Researcher: The target is a VHS domain-containing protein from Euteleosteomorpha, possibly just one domain of it. We start from a 65-residue minibinder.

Target sequence: SNTGKSHFLTALEYATSSSLQSEDWALNMDICDIINETEEGPRDSYKAIKKRIVGNKNFREVMLALTVSVTFTSLIHHTFSFSS

Starting binder: SIREIETEALDLTEKALNESKALLNIAGQGIEETKDLSPEEVERYKAEVETLFGQVDAIREAMAQ

A model of the two together, with the target as the first chain:
Amino acid sequence: SNTGKSHFLTALEYATSSSLQSEDWALNMDICDIINETEEGPRDSYKAIKKRIVGNKNFREVMLALTVSVTFTSLIHHTFSFSS
Amino acid sequence: SIREIETEALDLTEKALNESKALLNIAGQGIEETKDLSPEEVERYKAEVETLFGQVDAIREAMAQ
Repeated sequence: SNTGKSHFLTALEYATSSSLQSEDWALNMDICDIINETEEGPRDSYKAIKKRIVGNKNFREVMLALTVSVTFTSLIHHTFSFSS
Repeated sequence: SIREIETEALDLTEKALNESKALLNIAGQGIEETKDLSPEEVERYKAEVETLFGQVDAIREAMAQ
């Protein structure tokens, strides 16, 4: 829904902000929870993460975005491993 | 059906791995090609990208088991 997507985009901006001193693991997990609440969240998530990386000269933001991507991928795998 | 759900889950995980790896490659090339970073920053970011590659590879290896 629009509400879920708006929360995701806001949380992604915070998690990839260059003002963060280090990775915010709890925030990254919250982002993953938001994505998992929607059917279309995973597809849109990588698209939004890519927008934070491509052409972005702030490499601190790029690295935080990469961490979100890998964390989310790990969570997807972990969810299916325990579900089966 | 449960079988369809499991198949879709594996497909999603495979796509997620491919997307993460593609993003890592893009970032790695950008780090190497930029003129905005010191040599020390380039090496630091390259090491971070390599660590993330290792994490993605570990996930793919786990899927094969």

What does the site look like?

Modeller: It is mostly helical. The binder's first helix runs past the target's Phe80, Thr73, Ser69, Tyr46 and Ile53, its loop covers Phe59, and its second helix lies along the target's Met63, Leu66, Val70 and His77. All structures and binding effects here come from prediction, not laboratory measurement.

Researcher: Is the mutant with L17K and E19Q worth pursuing?

Modeller: Yes, it is predicted to bind better and becomes the best design so far. Both first-helix positions keep their target partners, Lys17 against Thr73 and the uncharged Gln19 against Tyr46. The binder's Ala16 backbone gains a hydrogen bond to Thr73, its Ser20 gains one to the Ser69 backbone, and its Leu23 reaches Tyr46, while Leu12 and Thr13 lose some packing. The helix seems to settle differently, though neither mutation can be credited alone.

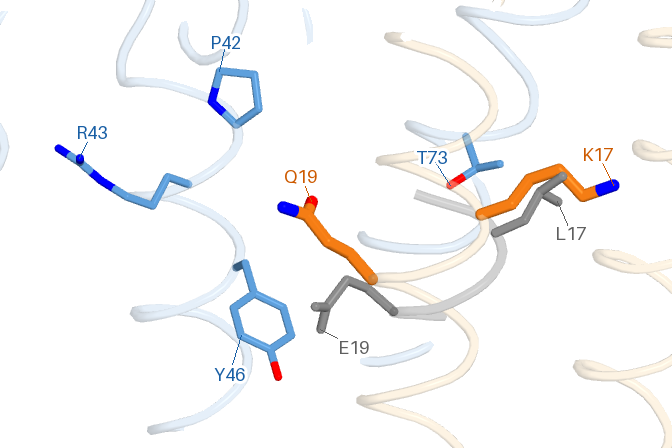
E19Q and L17K near Pro42, Arg43, Tyr46 and Thr73, with old side chains gray, new ones orange and target residues blue. Each close-up shows one of several predicted models, with close polar atoms joined by dashes; the text goes by what most predictions agree on, which may be fewer bonds.

Researcher: Characterise the outcome of L10R with E48R.

Modeller: Impaired binding is predicted, so both are dropped. Position 10, in the first helix, has no steady target contact either way. In the second helix, Arg48 rests on the target's Met63 as glutamate did. The contacts don't explain the decline.

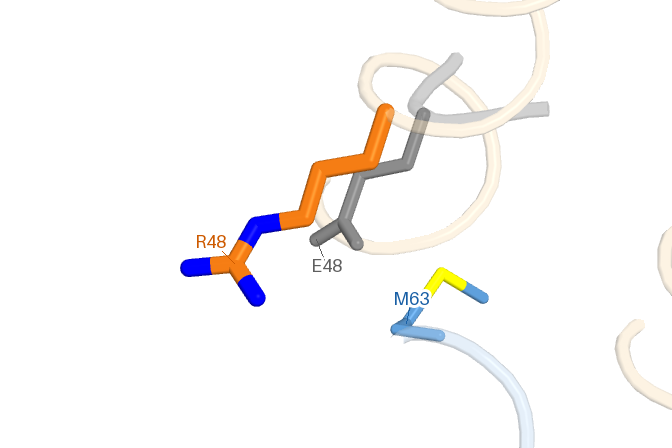
E48R beside the target's Met63.

Researcher: Would A9L, A62Q and Q65Y make the binder better?

Modeller: Probably not; it looks far worse, with no reliable binding position. The binder's Ala9 sat against the target's Phe80, where leucine may be too bulky. However, Ala62, which grazed His77 and Ser81, and the noncontacting terminal Gln65 change too, so the cause is uncertain.

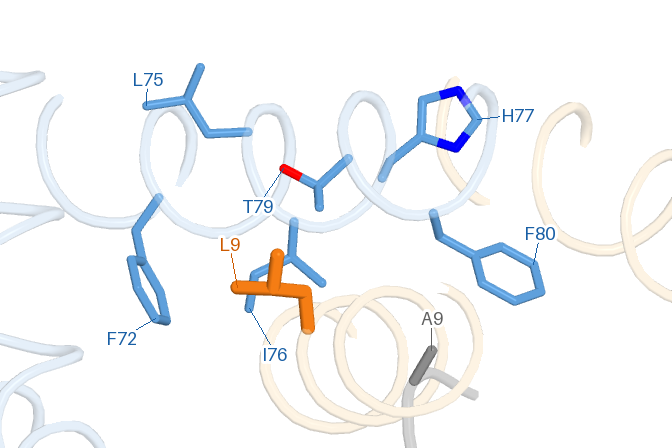
A9L, overlaid on the earlier pose, near the target's Phe72, Ile76, His77 and Phe80.

Researcher: I'm thinking about A16M with E48F. Worth it?

Modeller: Probably not; predicted binding falls steeply and the placement becomes uncertain. The binder's Ala16 lies close enough to Thr73 for a backbone hydrogen bond, so methionine plausibly crowds the target. Putting an aromatic ring at position 48, by the target's Met63, could also contribute.

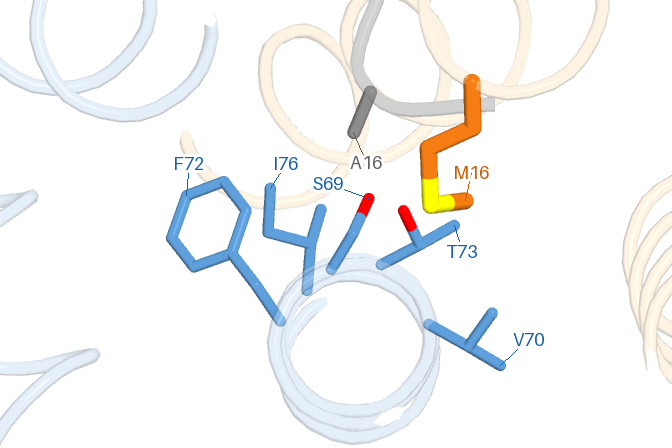
A16M, overlaid on the earlier pose, near the target's Ser69, Phe72, Thr73 and Ile76.

Researcher: Is the L12A, I31S, D36S mutant a poorer binder than the best design so far?

Modeller: Yes, it is predicted to be poorer, and it docks differently. The binder's Ile31 packed on Phe59, and its loop residue Asp36 formed a salt bridge with Lys57; neither serine holds a steady contact. Position 12 moves from the edge of the target's Ile76 to Lys50. Losing a hydrophobic contact and a charge pair together may free the binder to move.

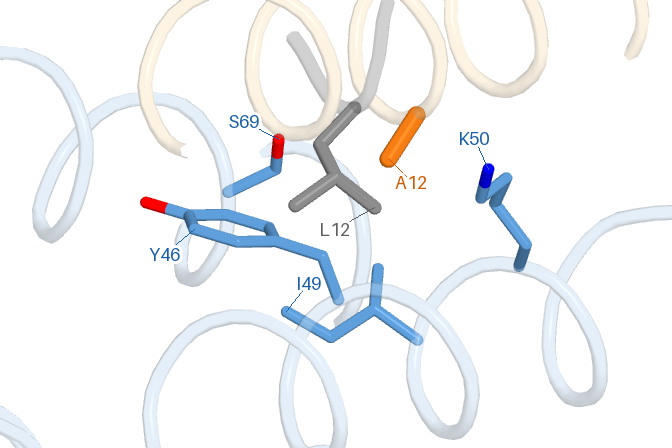
L12A, with the old binder overlaid on the new pose, near the target's Tyr46, Ile49, Lys50 and Ser69.

Researcher: Is A9G with L52K worth pursuing?

Modeller: Yes, predicted binding improves, making this the best design so far. In the second helix, Leu52 lay on the target's Leu66 and Val70. Lys52 keeps Leu66 and adds a hydrogen bond to Thr67, which suits a side chain with a greasy stem and a polar tip. Gly9 only brushes Phe80, and the binder's Ile26 gains contact with Val54. The lysine is an appealing explanation, but it isn't tested alone.

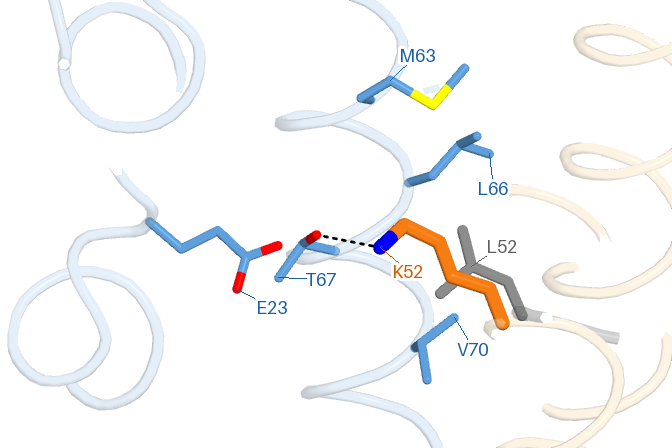
L52K among the target's Glu23, Met63, Leu66, Thr67 and Val70.

Researcher: Characterise the outcome of G9V with K52L.

Modeller: Severely impaired binding is predicted, with no dependable pose. Leucine cannot make the hydrogen bond to the target's Thr67, yet earlier designs docked with Leu52. That casts suspicion on branched Val9 beside the target's Phe80, echoing the mutant containing Leu9.

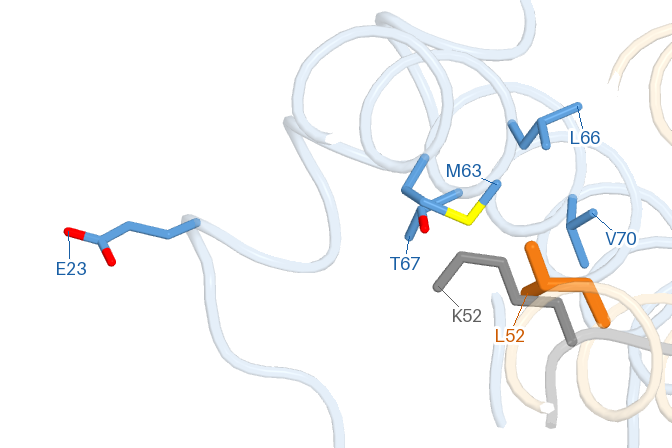
K52L near the target's Glu23, Met63, Leu66, Thr67 and Val70.

Researcher: Would S20N with I31L make the binder better?

Modeller: Probably not; it looks much worse. In mid-helix, the binder's Ser20 hydrogen-bonds to Thr73 and to both the side chain and backbone of Ser69. Asn20 keeps only the Ser69 side-chain bond. The binder's Ala16 and Lys17 also lose Thr73, and its Leu23 loses Ile49. Leu31 still meets Phe59, so the longer asparagine may be propping the helix away.

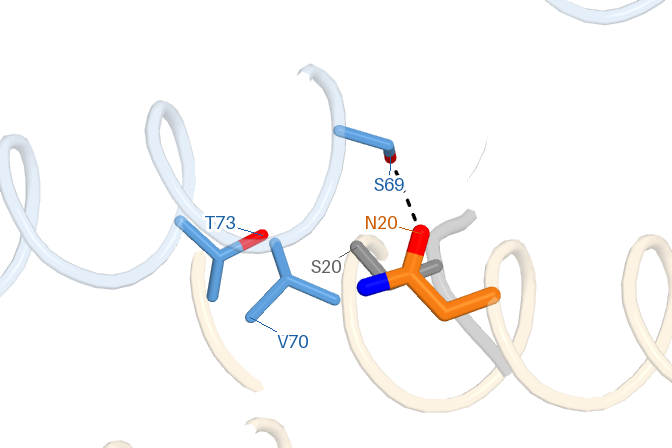
S20N beside the target's Ser69, Val70 and Thr73.

Researcher: What about S20N with E48R and K52L? Worth it?

Modeller: Probably not; binding is predicted to fall. Arg48 gains a salt bridge with the target's Glu23, while Leu52 trades Thr67 for Val70. Asn20 now bonds to Ser69 and Thr73, but still misses the Ser69 backbone. The binder's Ala16, Lys17 and Leu23 lose the same contacts as before, which implicates the shared asparagine.

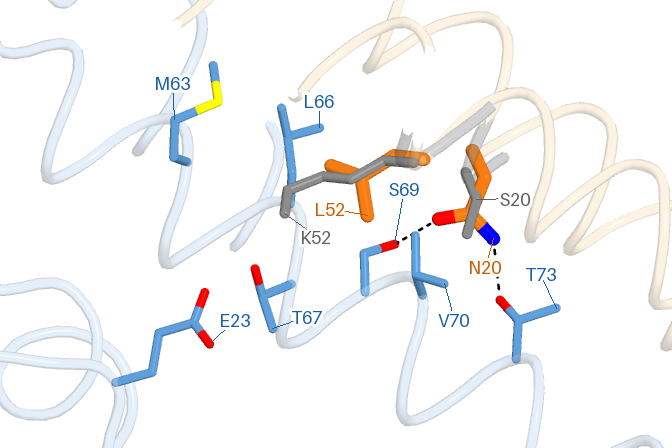
S20N and K52L near the target's Glu23, Leu66, Thr67, Ser69, Val70 and Thr73.

Researcher: Is the K17R, S20L, K52E mutant a poorer binder than the best design so far?

Modeller: Yes, far poorer in the prediction, with no trustworthy placement. Leu20 has no hydroxyl for the target's Ser69 and Thr73, and Glu52 would bring negative charge near its Glu23. Either could hurt, and neither is separable from the arginine replacing Lys17 beside Thr73.

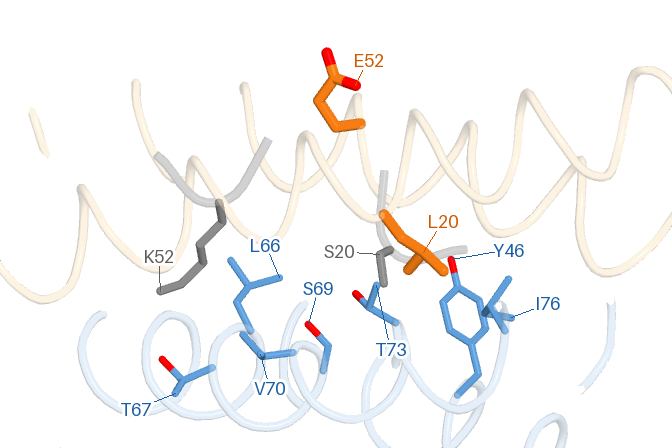
S20L and K52E near the target's Tyr46, Leu66, Thr67, Ser69, Val70 and Thr73.

Researcher: Is G30S with M63Q worth pursuing?

Modeller: Not for binding; it is predicted to be about the same, so neither is kept. Late in the first helix, Ser30 rests on the target's Phe59, which glycine only grazed. Late in the second, Gln63 packs against the target's His77, with a backbone hydrogen bond, where methionine hardly reached. Extra contacts need not bring a predicted gain.

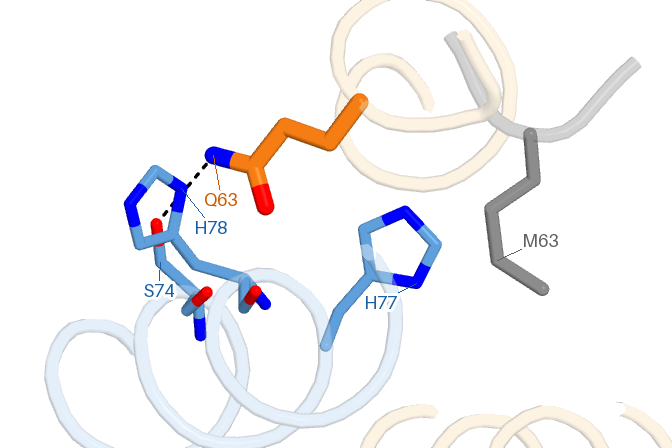
M63Q, with the old binder overlaid on the new pose, near the target's Ser74, His77 and His78.

Researcher: Characterise the outcome of L12F, L23K and G30A.

Modeller: Predicted binding is greatly impaired, and no convincing pose emerges. The binder's Leu23 nestles among Tyr46, Ile49, Lys50 and Ile53. Lysine there would put a charge in a largely hydrophobic patch, beside a target lysine. That seems the likeliest cause, although positions 12 and 30, near the target's Phe80 and Phe59 respectively, also grow.

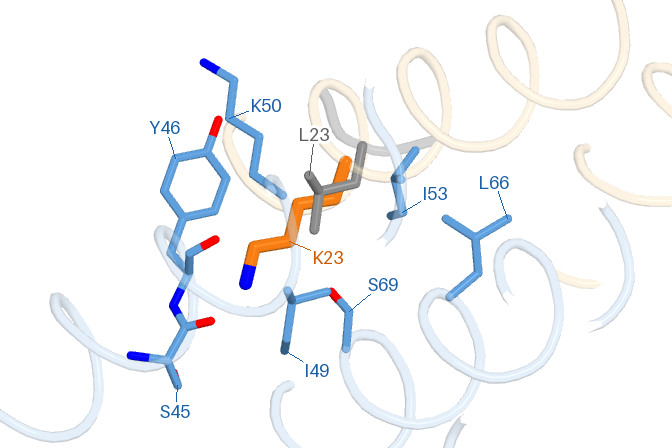
L23K, overlaid on the earlier pose, near the target's Tyr46, Ile49, Lys50 and Ile53.

Researcher: Would Q19L with I31F make the binder better?

Modeller: Probably not; it looks far worse, and the docking is unresolved. The binder's Gln19 lay on Tyr46 and its Ile31 on Phe59. Hydrophobic replacements sound suitable for aromatic partners, but a rigid ring may not fit at 31, and leucine removes the polar tip at 19. Their effects can't be separated.

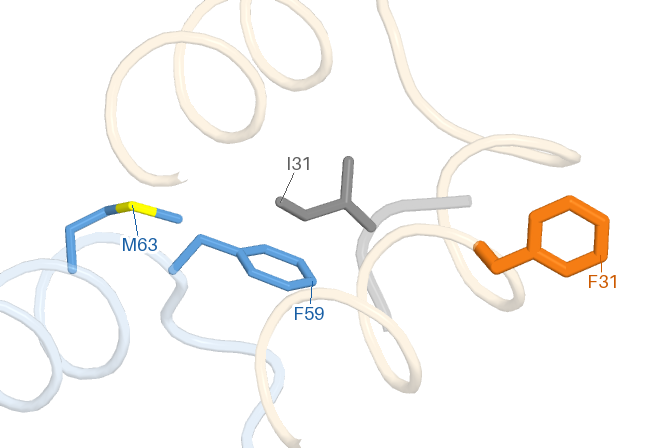
I31F, overlaid on the earlier pose, beside the target's Phe59 and Met63.

Researcher: I'm considering I26V with A27I. Worth it?

Modeller: Probably not; a large drop is predicted, without a credible pose. In the first helix, Ile26 covered the target's Ile53 and Val54, and Ala27 touched Leu66. Valine shortens one contact while isoleucine may overfill the other, so hydrophobicity alone seems insufficient.

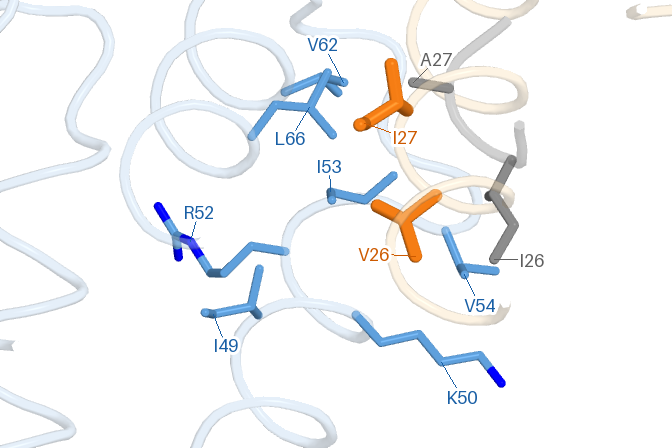
I26V and A27I, overlaid on the earlier pose, near the target's Lys50, Ile53, Val54 and Leu66.

Researcher: Is G30A with L37F a poorer binder than the best design so far?

Modeller: Yes, much poorer by prediction, and the pose shifts. Both positions leave the target's Phe59: Ala30 meets Lys50 and Ile53, and Phe37, in the loop, meets Asn56 and Lys57. Despite new packing elsewhere, the binder's Ala16 and Lys17 lose Thr73. Added bulk around Phe59 may displace the binder.

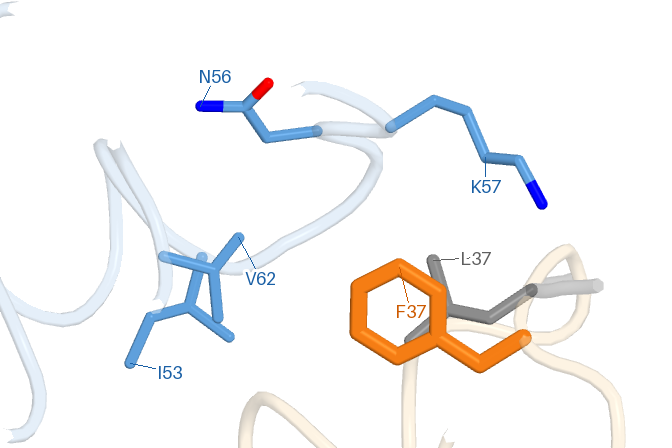
L37F, with the old binder overlaid on the new pose, near the target's Ile53, Asn56, Lys57 and Val62.

Researcher: Is the mutant with L12R, K17L and E48Q worth pursuing?

Modeller: Yes, it is predicted to bind better, and all three are kept. Arg12 packs on the target's Phe80, which leucine only skimmed, plausibly through its longer reach. Leu17 still meets Thr73, Gln48 still meets the target's Met63, and the binder's Ala16 gains Phe72. No mutation is isolated, but lysine at 17 appears dispensable.

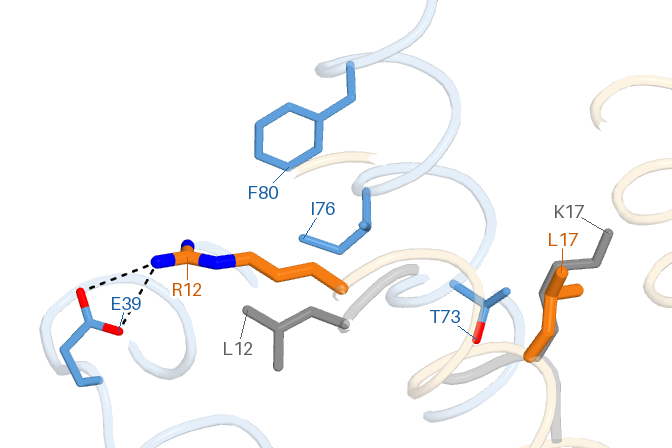
L12R and K17L near the target's Glu39, Thr73, Ile76 and Phe80.

Researcher: Which design comes out best overall?

Modeller: That last mutant, with a confidently modelled interface and far better predicted binding than the start. It carries A9G, L12R, E19Q, E48Q and L52K, with Leu17 restored.

Final binder: SIREIETEGLDRTEKALNQSKALLNIAGQGIEETKDLSPEEVERYKAQVETKFGQVDAIREAMAQ

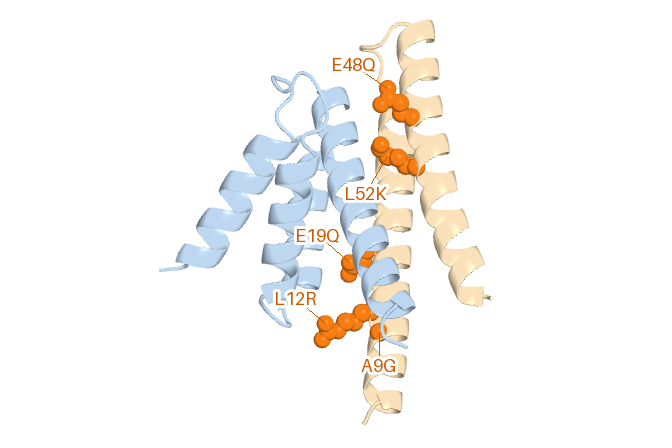
The final complex, with the target pale blue, the binder pale orange and side chains that differ from the start as orange spheres.

Researcher: So what does this target want from a binder?

Modeller: The predictions favor small residues where the first helix lies close: Ala16 at the target's Phe72 and Thr73, Ser20 bonding to Ser69 and Thr73, and Ala27 at Leu66. They favor fitted hydrophobic side chains, with the binder's Leu23 and Ile26 on the Tyr46 to Val54 patch, and its Ile31, Leu37 and Tyr45 around Phe59.

Polar residues suit the margins. The binder's Arg12, Gln19 and Gln48 rest on the target's Phe80, Tyr46 and Met63 respectively, and its Asp36 pairs with Lys57. Its Lys52 packs on Leu66, bonds to Thr67 and, in the final design, forms a salt bridge with the target's Glu23.

Since the mutations came in groups, the warnings are inferences. The predictions argue against bulk at binder positions 9, 16, 20 and 27, aromatic rings at 31 and 37, lysine at 23, negative charge at 52, and stripping away the contacts with the target's Phe59 and Lys57.